Biochemist: A tryptophan sits in a loop of our target, a lipocalin-like protein from Enterovirga, facing an 89-residue minibinder.

The target sequence is MANHDLADHDLTGIWQGLYSYEGIGPHVGFTATLLETGGALYGMTHEREPWAGSSDLEASLSGLRSGQAVVFTKAYSVQDEAHPPIAYDGTVSADGTEIEGTWMLSTLHRETMSGRFLMSRPERRAVERERALAERR

The starting binder is DEEELKELKDEMVDELDDAMEEVLEKVDVSHFSDDELKRPKLVFKFPFRRRVHAIVRENPEADIEEIEEMFEEAKEKFVEMFEEYLENN

Predicted structure:
């Protein structure tokens, strides 16, 4: 069934995101392309390093959705001590346009760091209308 | 040289840590507990380490002196942000 009702909106698509380091400093922006299938979440993200205009990092997402709850791991394609895997724990809004929550990582077994994140997308009707107009051009 | 660059990256993170300690000596932080000061330093060090790795990754043809200049510029920006955080909290 392709019906996207309030409680179980399909998360597949392109999302704009922001995350912060415990509320300190500017937010880091990213884009995410998600695929949801059978309770599993997969995806890819692209982000720019904080305070750097030229850095662009890719990461994969892998996790699960249960109702409005989502948990996933973000793993950067760059593999070094500055890019450990990151645990995301979030909640999908009732209208399916936002995912909000926390992230957490452990640095080389000594320290835990965390922060908040928000992912958003336009309402599905608005996106469908824009795509229909673009196709007519 | 990968070993020389690794050592330089680690040294730069230590230099940021030292510079942040110097800021703590200048700014009135008497309203912070010692525990409250540990988290902001960690929070600034982690993205700085990422920035240091990115500088090396994005500039594979830069020599050591050029890399060091970029590191210093990044360090100065992070010190400014740390000081601003302390002044606003």
């Amino acid at each position: 069934m392709a019906n996207h009702d309030l409680a179980d909106h399909d998360l597949t698509g392109i999302w704009q995101g922001l995350y912060s380091y415990e509320g300190i400093g500017p937010h880091v922006g990213f884009t995410a392309t998600l695929l949801e299938t059978g309770g599993a979440l997969y995806g890819m993200t692209h982000e720019r390093e904080p305070w750097a205009g030229s850095s662009d990092l890719e990461a994969s997402l892998s996790g699960l959705r249960s109702g409005q709850a989502v948990v996933f791991t973000k793993a950067y394609s760059v593999q070094d001590e500055a890019h450990p895997p990151i645990a995301y724990d979030g909640t999908v809004s009732a209208d399916g346009t936002e995912i909000e929550g926390t992230w957490m990582l452990s640095t080389l077994h000594r320290e835990t760091m965390s922060g908040r994140f928000l992912m958003s997308r336009p309402e599905r009707r608005a996106v469908e209308r824009e795509r229909a107009l673009a196709e007519r051009r | 040289d990968e070993e020389e660059l690794k050592e330089l990256k680690d040294e730069m993170v230590d230099e940021l840590d030292d510079a942040m300690e110097e800021v703590l000596e200048k700014v009135d932080v008497s309203h912070f507990s010692d525990d409250e000061l540990k988290r902001p330093k960690l929070v600034f060090k982690f993205p700085f380490r990422r920035r240091v790795h990115a500088i090396v990754r994005e500039n594979p043809e830069a020599d050591i002196e050029e890399i060091e200049e970029m590191f210093e510029e990044a360090k100065e920006k992070f010190v400014e942000m740390f000081e601003e955080y302390l002044e606003n909290n």

How are its mutations judged?

Structural biologist: Every structure and outcome comes from computer prediction, with nothing measured in a lab. Each variant is compared with the working design, the best so far.

Biochemist: What does p.Arg49Phe do in the binder's second helix?

Structural biologist: Arg49 only grazes target Glu81 and Ala82. Predicted binding is essentially unchanged, so arginine stays. Phenylalanine rests against both residues, apparently without adding much.

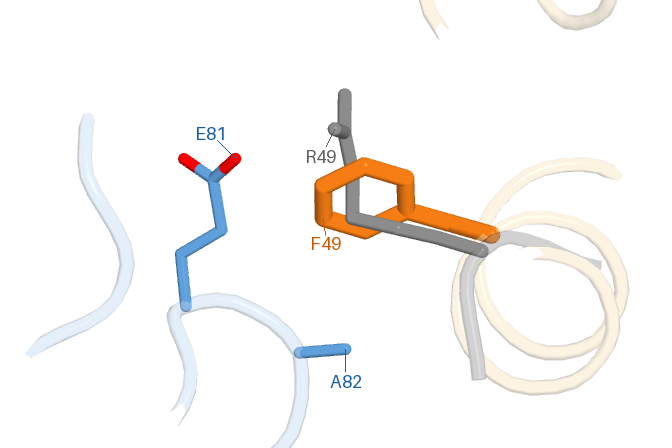
Binder p.Arg49Phe beside target Glu81 and Ala82, with the old side chain gray, the new one orange and target residues blue. Each close-up shows one of several predicted models, with close polar atoms joined by dashes; the text counts only contacts that most of the models share.

Biochemist: And p.Pro47Phe, in the same helix?

Structural biologist: Pro47 lies against target Tyr21 and that loop tryptophan, Trp51. The variant ranks higher and becomes the working design. Phenylalanine keeps both contacts and adds target Pro26 and Pro50, while binder Arg39 trades its salt bridge with target Glu22 for hydrogen bonds to the target backbone. The ring probably fills this nonpolar patch better, and removing proline may help the helix.

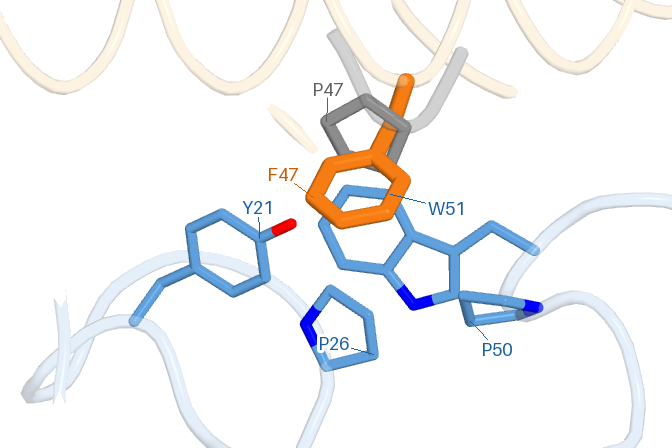
Binder p.Pro47Phe among target Tyr21, Pro26, Pro50 and Trp51.

Biochemist: What about p.Tyr85Met, in the third helix?

Structural biologist: Tyr85 leans on target Ile24. Predicted binding is reduced, so tyrosine stays. Methionine still reaches Ile24, but binder Arg39 loses that residue and its bonds to the backbone of target Tyr21 and Ser114. The ring may help organize this corner.

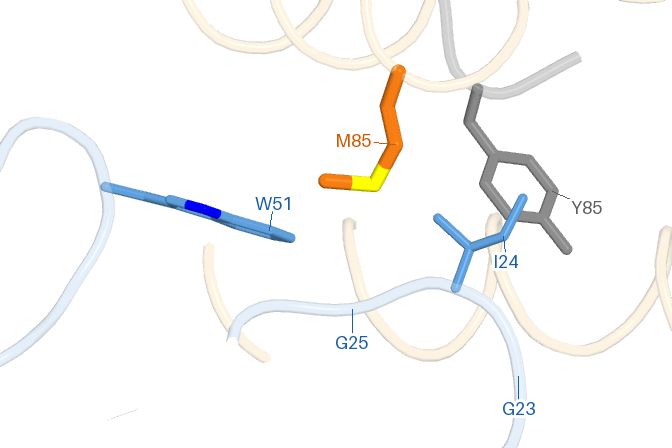
Binder p.Tyr85Met near target Gly23, Ile24, Gly25 and Trp51.

Biochemist: Suppose p.Pro40Ala, p.Lys45Glu and p.Glu58Trp come together?

Structural biologist: Along the second helix, Pro40 touches target Ile24, Lys45 has no steady partner, and Glu58 hydrogen-bonds to target Ser55. This is a far poorer predicted binder and is dropped. No reliable pose emerges. Losing the serine bonds is a plausible cause, but any of these mutations could contribute.

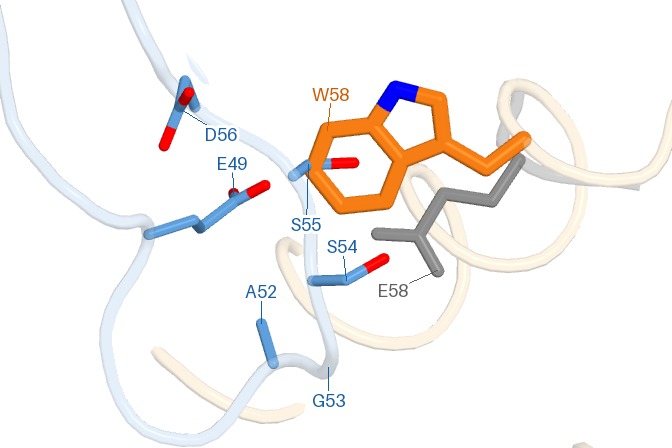
Binder p.Glu58Trp laid onto the earlier pose, near target Gly53, Ser54 and Ser55.

Biochemist: How does p.Tyr85Ile fare?

Structural biologist: It replaces the ring resting on target Ile24. The variant ranks lower and is set aside. Isoleucine touches target Ile24 and Trp51, yet binder Arg39 loses the same contacts as with methionine. Being hydrophobic seems insufficient here; tyrosine's shape or hydroxyl may matter.

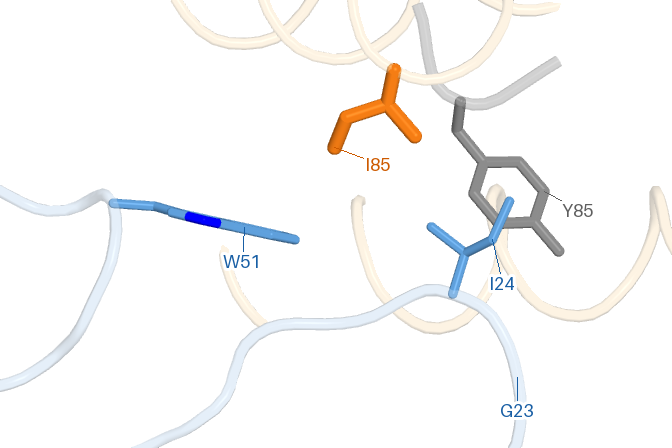
Binder p.Tyr85Ile beside target Gly23, Ile24 and Trp51.

Biochemist: And p.Arg50Phe?

Structural biologist: Arg50, in the second helix, lies against target Ala82 and His83 and hydrogen-bonds to the Ala82 backbone. The mutation is predicted to destabilize the complex severely, so arginine stays. The binder cannot be placed with confidence, perhaps because a phenyl ring offers neither charge nor hydrogen-bond donors to these acidic loops.

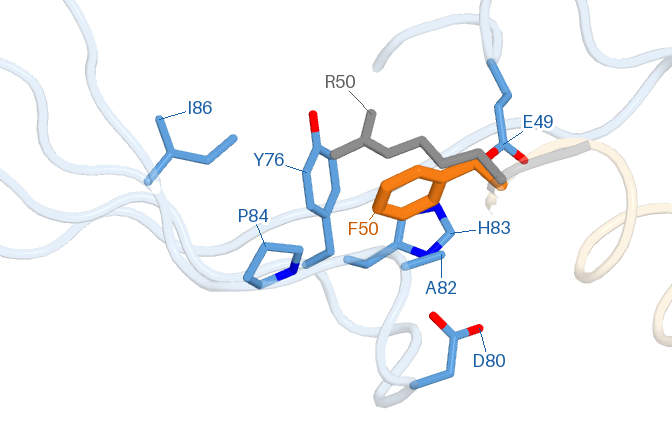
Binder p.Arg50Phe laid onto the earlier pose, near target Glu49, Tyr76, Ala82 and His83.

Biochemist: What happens with p.Ala19Gly, in the first helix?

Structural biologist: Ala19 makes no lasting target contact. The mutation is predicted to be harmless, but is not kept. Glycine also finds no partner, and any cost to the helix goes unnoticed in the ranking.

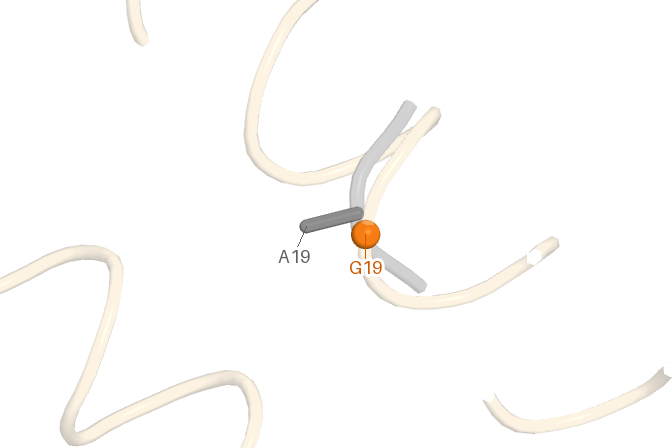
Binder p.Ala19Gly, with no target residue close enough to draw.

Biochemist: And p.His53Asn, back in the second helix?

Structural biologist: His53 rests on target Asp80 and Ala82. The variant ranks about the same, so histidine remains. Asparagine hydrogen-bonds to target Asp80 and Glu81, possibly an even trade for the lost packing.

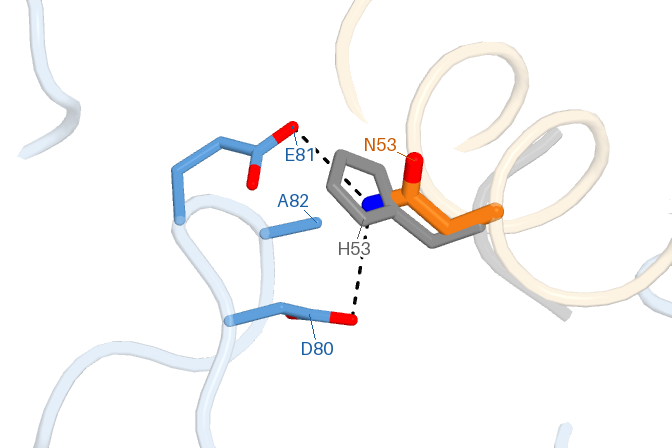
Binder p.His53Asn beside target Asp80, Glu81 and Ala82.

Biochemist: What about p.Glu7Ala, p.Phe46Tyr and p.Arg49Tyr together?

Structural biologist: Glu7, in the first helix, has no regular partner. Phe46 covers target strand residues Leu105 and Met113. Arg49 now forms a salt bridge with target Glu81 and a hydrogen bond to His109. Predicted binding is about unchanged, and none is kept. Tyr49 lies against target Glu81 and Ala82. Tyr46 adds target Tyr21 and bonds to the Ala82 backbone, while binder Arg50 leaves that backbone for target Glu49. Gains and losses may cancel.

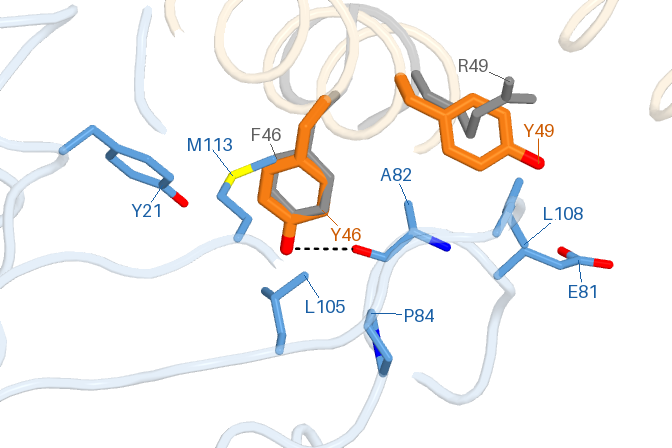
Binder p.Phe46Tyr and p.Arg49Tyr near target Tyr21, Glu81, Ala82, Leu105 and Met113.

Biochemist: And p.Leu42Gln, p.His53Gly and p.Arg57Lys, all in the second helix?

Structural biologist: Leu42 contacts target Glu111 and Met113, and His53 contacts target Asp80 and Ala82. Arg57 touches target Val78 and forms salt bridges with Glu49 and Asp80. The variant ranks far lower and is discarded. Glutamine merely brushes target Glu111, glycine has no steady contact, and lysine loses the salt bridges despite its charge. Binder Glu58 also loses contacts with target Ser55. The damage may be cumulative.

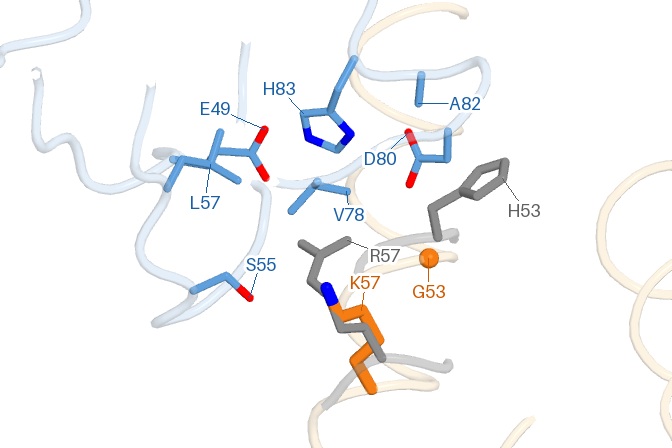
Binder p.Arg57Lys and p.His53Gly near target Glu49, Val78, Asp80 and Ala82.

Biochemist: What does p.Glu58Phe do alone?

Structural biologist: Glu58 hydrogen-bonds to both the side chain and backbone of target Ser55. Predicted binding is sharply reduced, so glutamate stays. There is no trustworthy pose to inspect, but this loop probably needs a hydrogen-bond acceptor, which also fits the variant carrying tryptophan here.

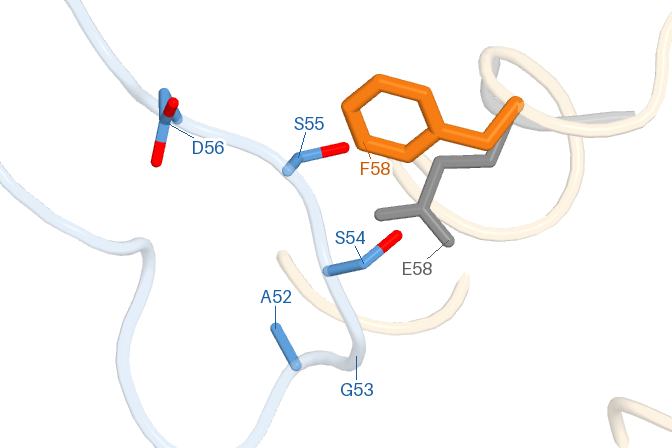
Binder p.Glu58Phe laid onto the earlier pose, near target Ser54, Ser55 and Asp56.

Biochemist: How about p.Arg51Leu?

Structural biologist: Arg51 reaches from the second helix to touch target Ala52 and bond to its backbone. The mutation is predicted to be very harmful and is dropped. The binder's placement becomes uncertain. Leucine's shorter, nonpolar side chain cannot make that bond, which may be why.

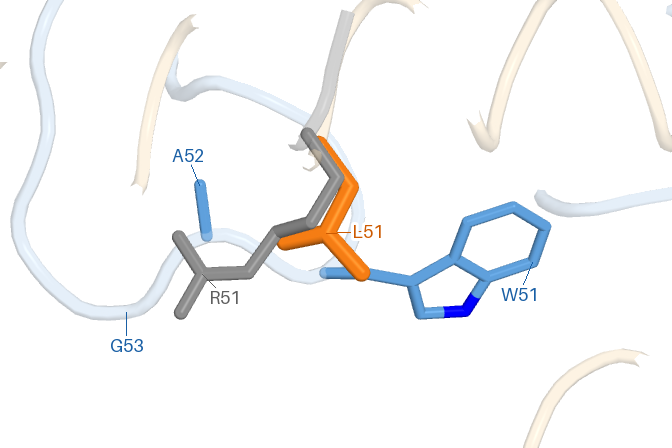
Binder p.Arg51Leu beside target Trp51, Ala52 and Gly53.

Biochemist: And p.Leu42Arg with p.His53Leu and p.Ala54Gln?

Structural biologist: Leu42 meets target Glu111 and Met113, His53 meets target Asp80 and Ala82, and neighboring Ala54 skims target Glu49, Ala52 and Ser55. This is a much poorer predicted binder, so the working design stands. Arg42 pairs with target Glu22, Leu53 keeps histidine's contacts, and Gln54 bonds to the target Gly53 backbone. Binder Arg39 loses its backbone bonds, but the contacts do not clearly explain so large a fall.

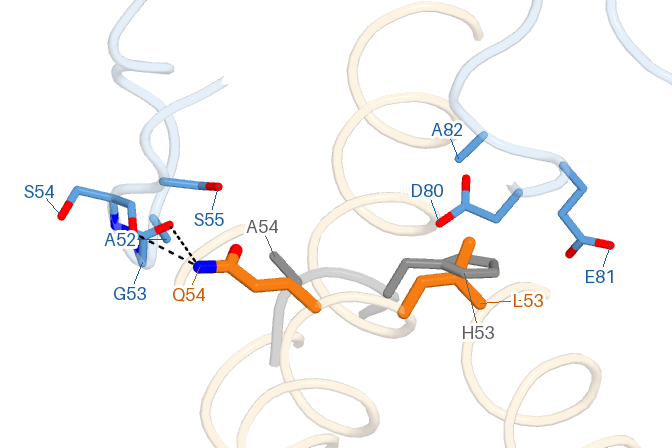
Binder p.His53Leu and p.Ala54Gln near target Gly53, Ser55, Asp80 and Ala82.

Biochemist: What about p.Phe44Tyr, p.Arg49Tyr and p.His53Tyr?

Structural biologist: In the second helix, Phe44 touches target Trp51, Arg49 engages target Glu81 and His109, and His53 sits on target Asp80 and Ala82. This is a better predicted binder and becomes the working design. Tyr44 shifts to target Ile24. Tyr49 contacts target Ala82 and Leu108, Tyr53 retains histidine's partners, and both hydrogen-bond to target Glu81. Binder Arg50 gains a salt bridge with target Glu49. Rings that both pack and donate hydrogen bonds may suit these loops, though no single mutation can take the credit.

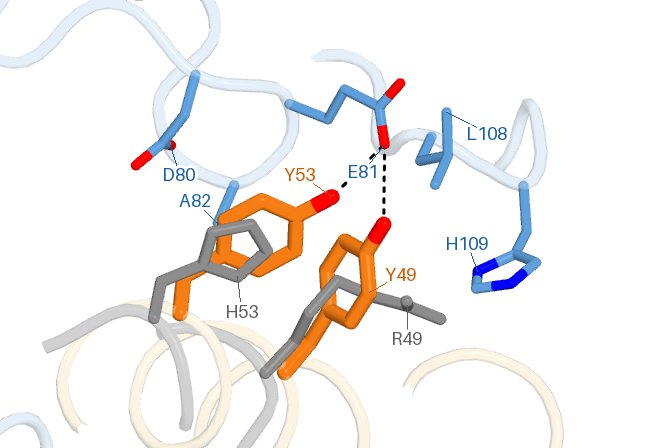
Binder p.His53Tyr and p.Arg49Tyr with target Asp80, Glu81, Ala82, Leu108 and His109.

Biochemist: And p.Glu11Lys?

Structural biologist: Glu11, in the first helix, has no consistent target contact. Predicted binding is effectively unchanged, and glutamate stays. Lysine has no partner either, presumably why reversing the charge matters little.

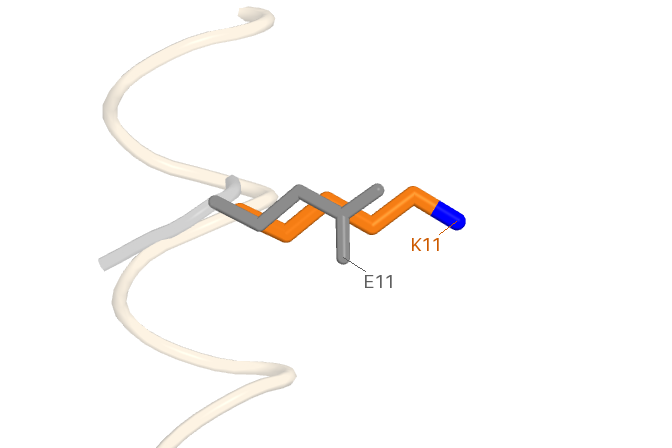
Binder p.Glu11Lys, with no target residue near enough to show.

Biochemist: How do p.Val13Ala, p.Ile64Met and p.Glu83Arg fare together?

Structural biologist: Val13, in the first helix, just brushes target His109; Ile64 and Glu83, in the third, have no steady target partners. Predicted binding is improved, and all three are kept. None of the new residues holds a target contact, though binder Tyr49 gains target His109 while giving up Glu81 and Ala82. The contacts leave the improvement unexplained.

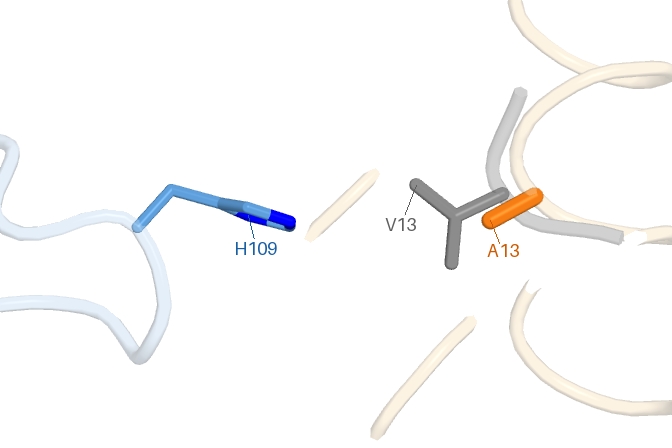
Binder p.Val13Ala near target His109.

Biochemist: Which design is best overall?

Structural biologist: That one, which ranks far higher than the start and has a confidently predicted interface. It carries p.Val13Ala, p.Phe44Tyr, p.Pro47Phe, p.Arg49Tyr, p.His53Tyr, p.Ile64Met and p.Glu83Arg.

Its sequence is DEEELKELKDEMADELDDAMEEVLEKVDVSHFSDDELKRPKLVYKFFFYRRVYAIVRENPEADMEEIEEMFEEAKEKFVEMFREYLENN

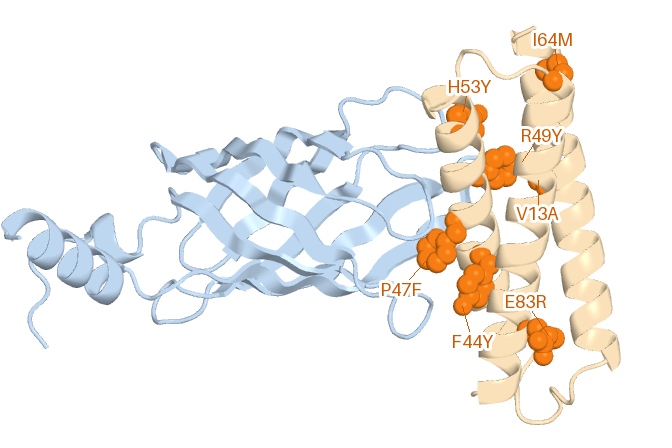
The whole final complex, with the target pale blue, the binder pale orange and side chains differing from the start as orange spheres.

Biochemist: So what does this target want from a binder?

Structural biologist: The predictions favor an interface carried by the second helix, with a nonpolar stretch and a polar one. In the nonpolar stretch, binder Phe47 meets target Tyr21 and Trp51, and is the only improvement traced to one mutation. Binder Leu42, Val43 and Phe46 gather around target Met113. Binder Tyr85 joins from the third helix at target Ile24, where binder Arg39 bonds to nearby backbone.

In the polar stretch, they favor arginines at binder positions 50 and 51 to donate hydrogen bonds to the target backbone, and glutamate at 58 for the serine loop. Binder Arg57, paired with target Asp80, and tyrosines at 44, 49 and 53 have support only from combined mutations.

They argue against hydrophobic replacements at binder positions 50, 51 and 58, methionine or isoleucine at 85, and, less certainly, polar residues at 42. Extra contacts alone do not ensure better predicted binding, especially when existing bonds to the target backbone are lost.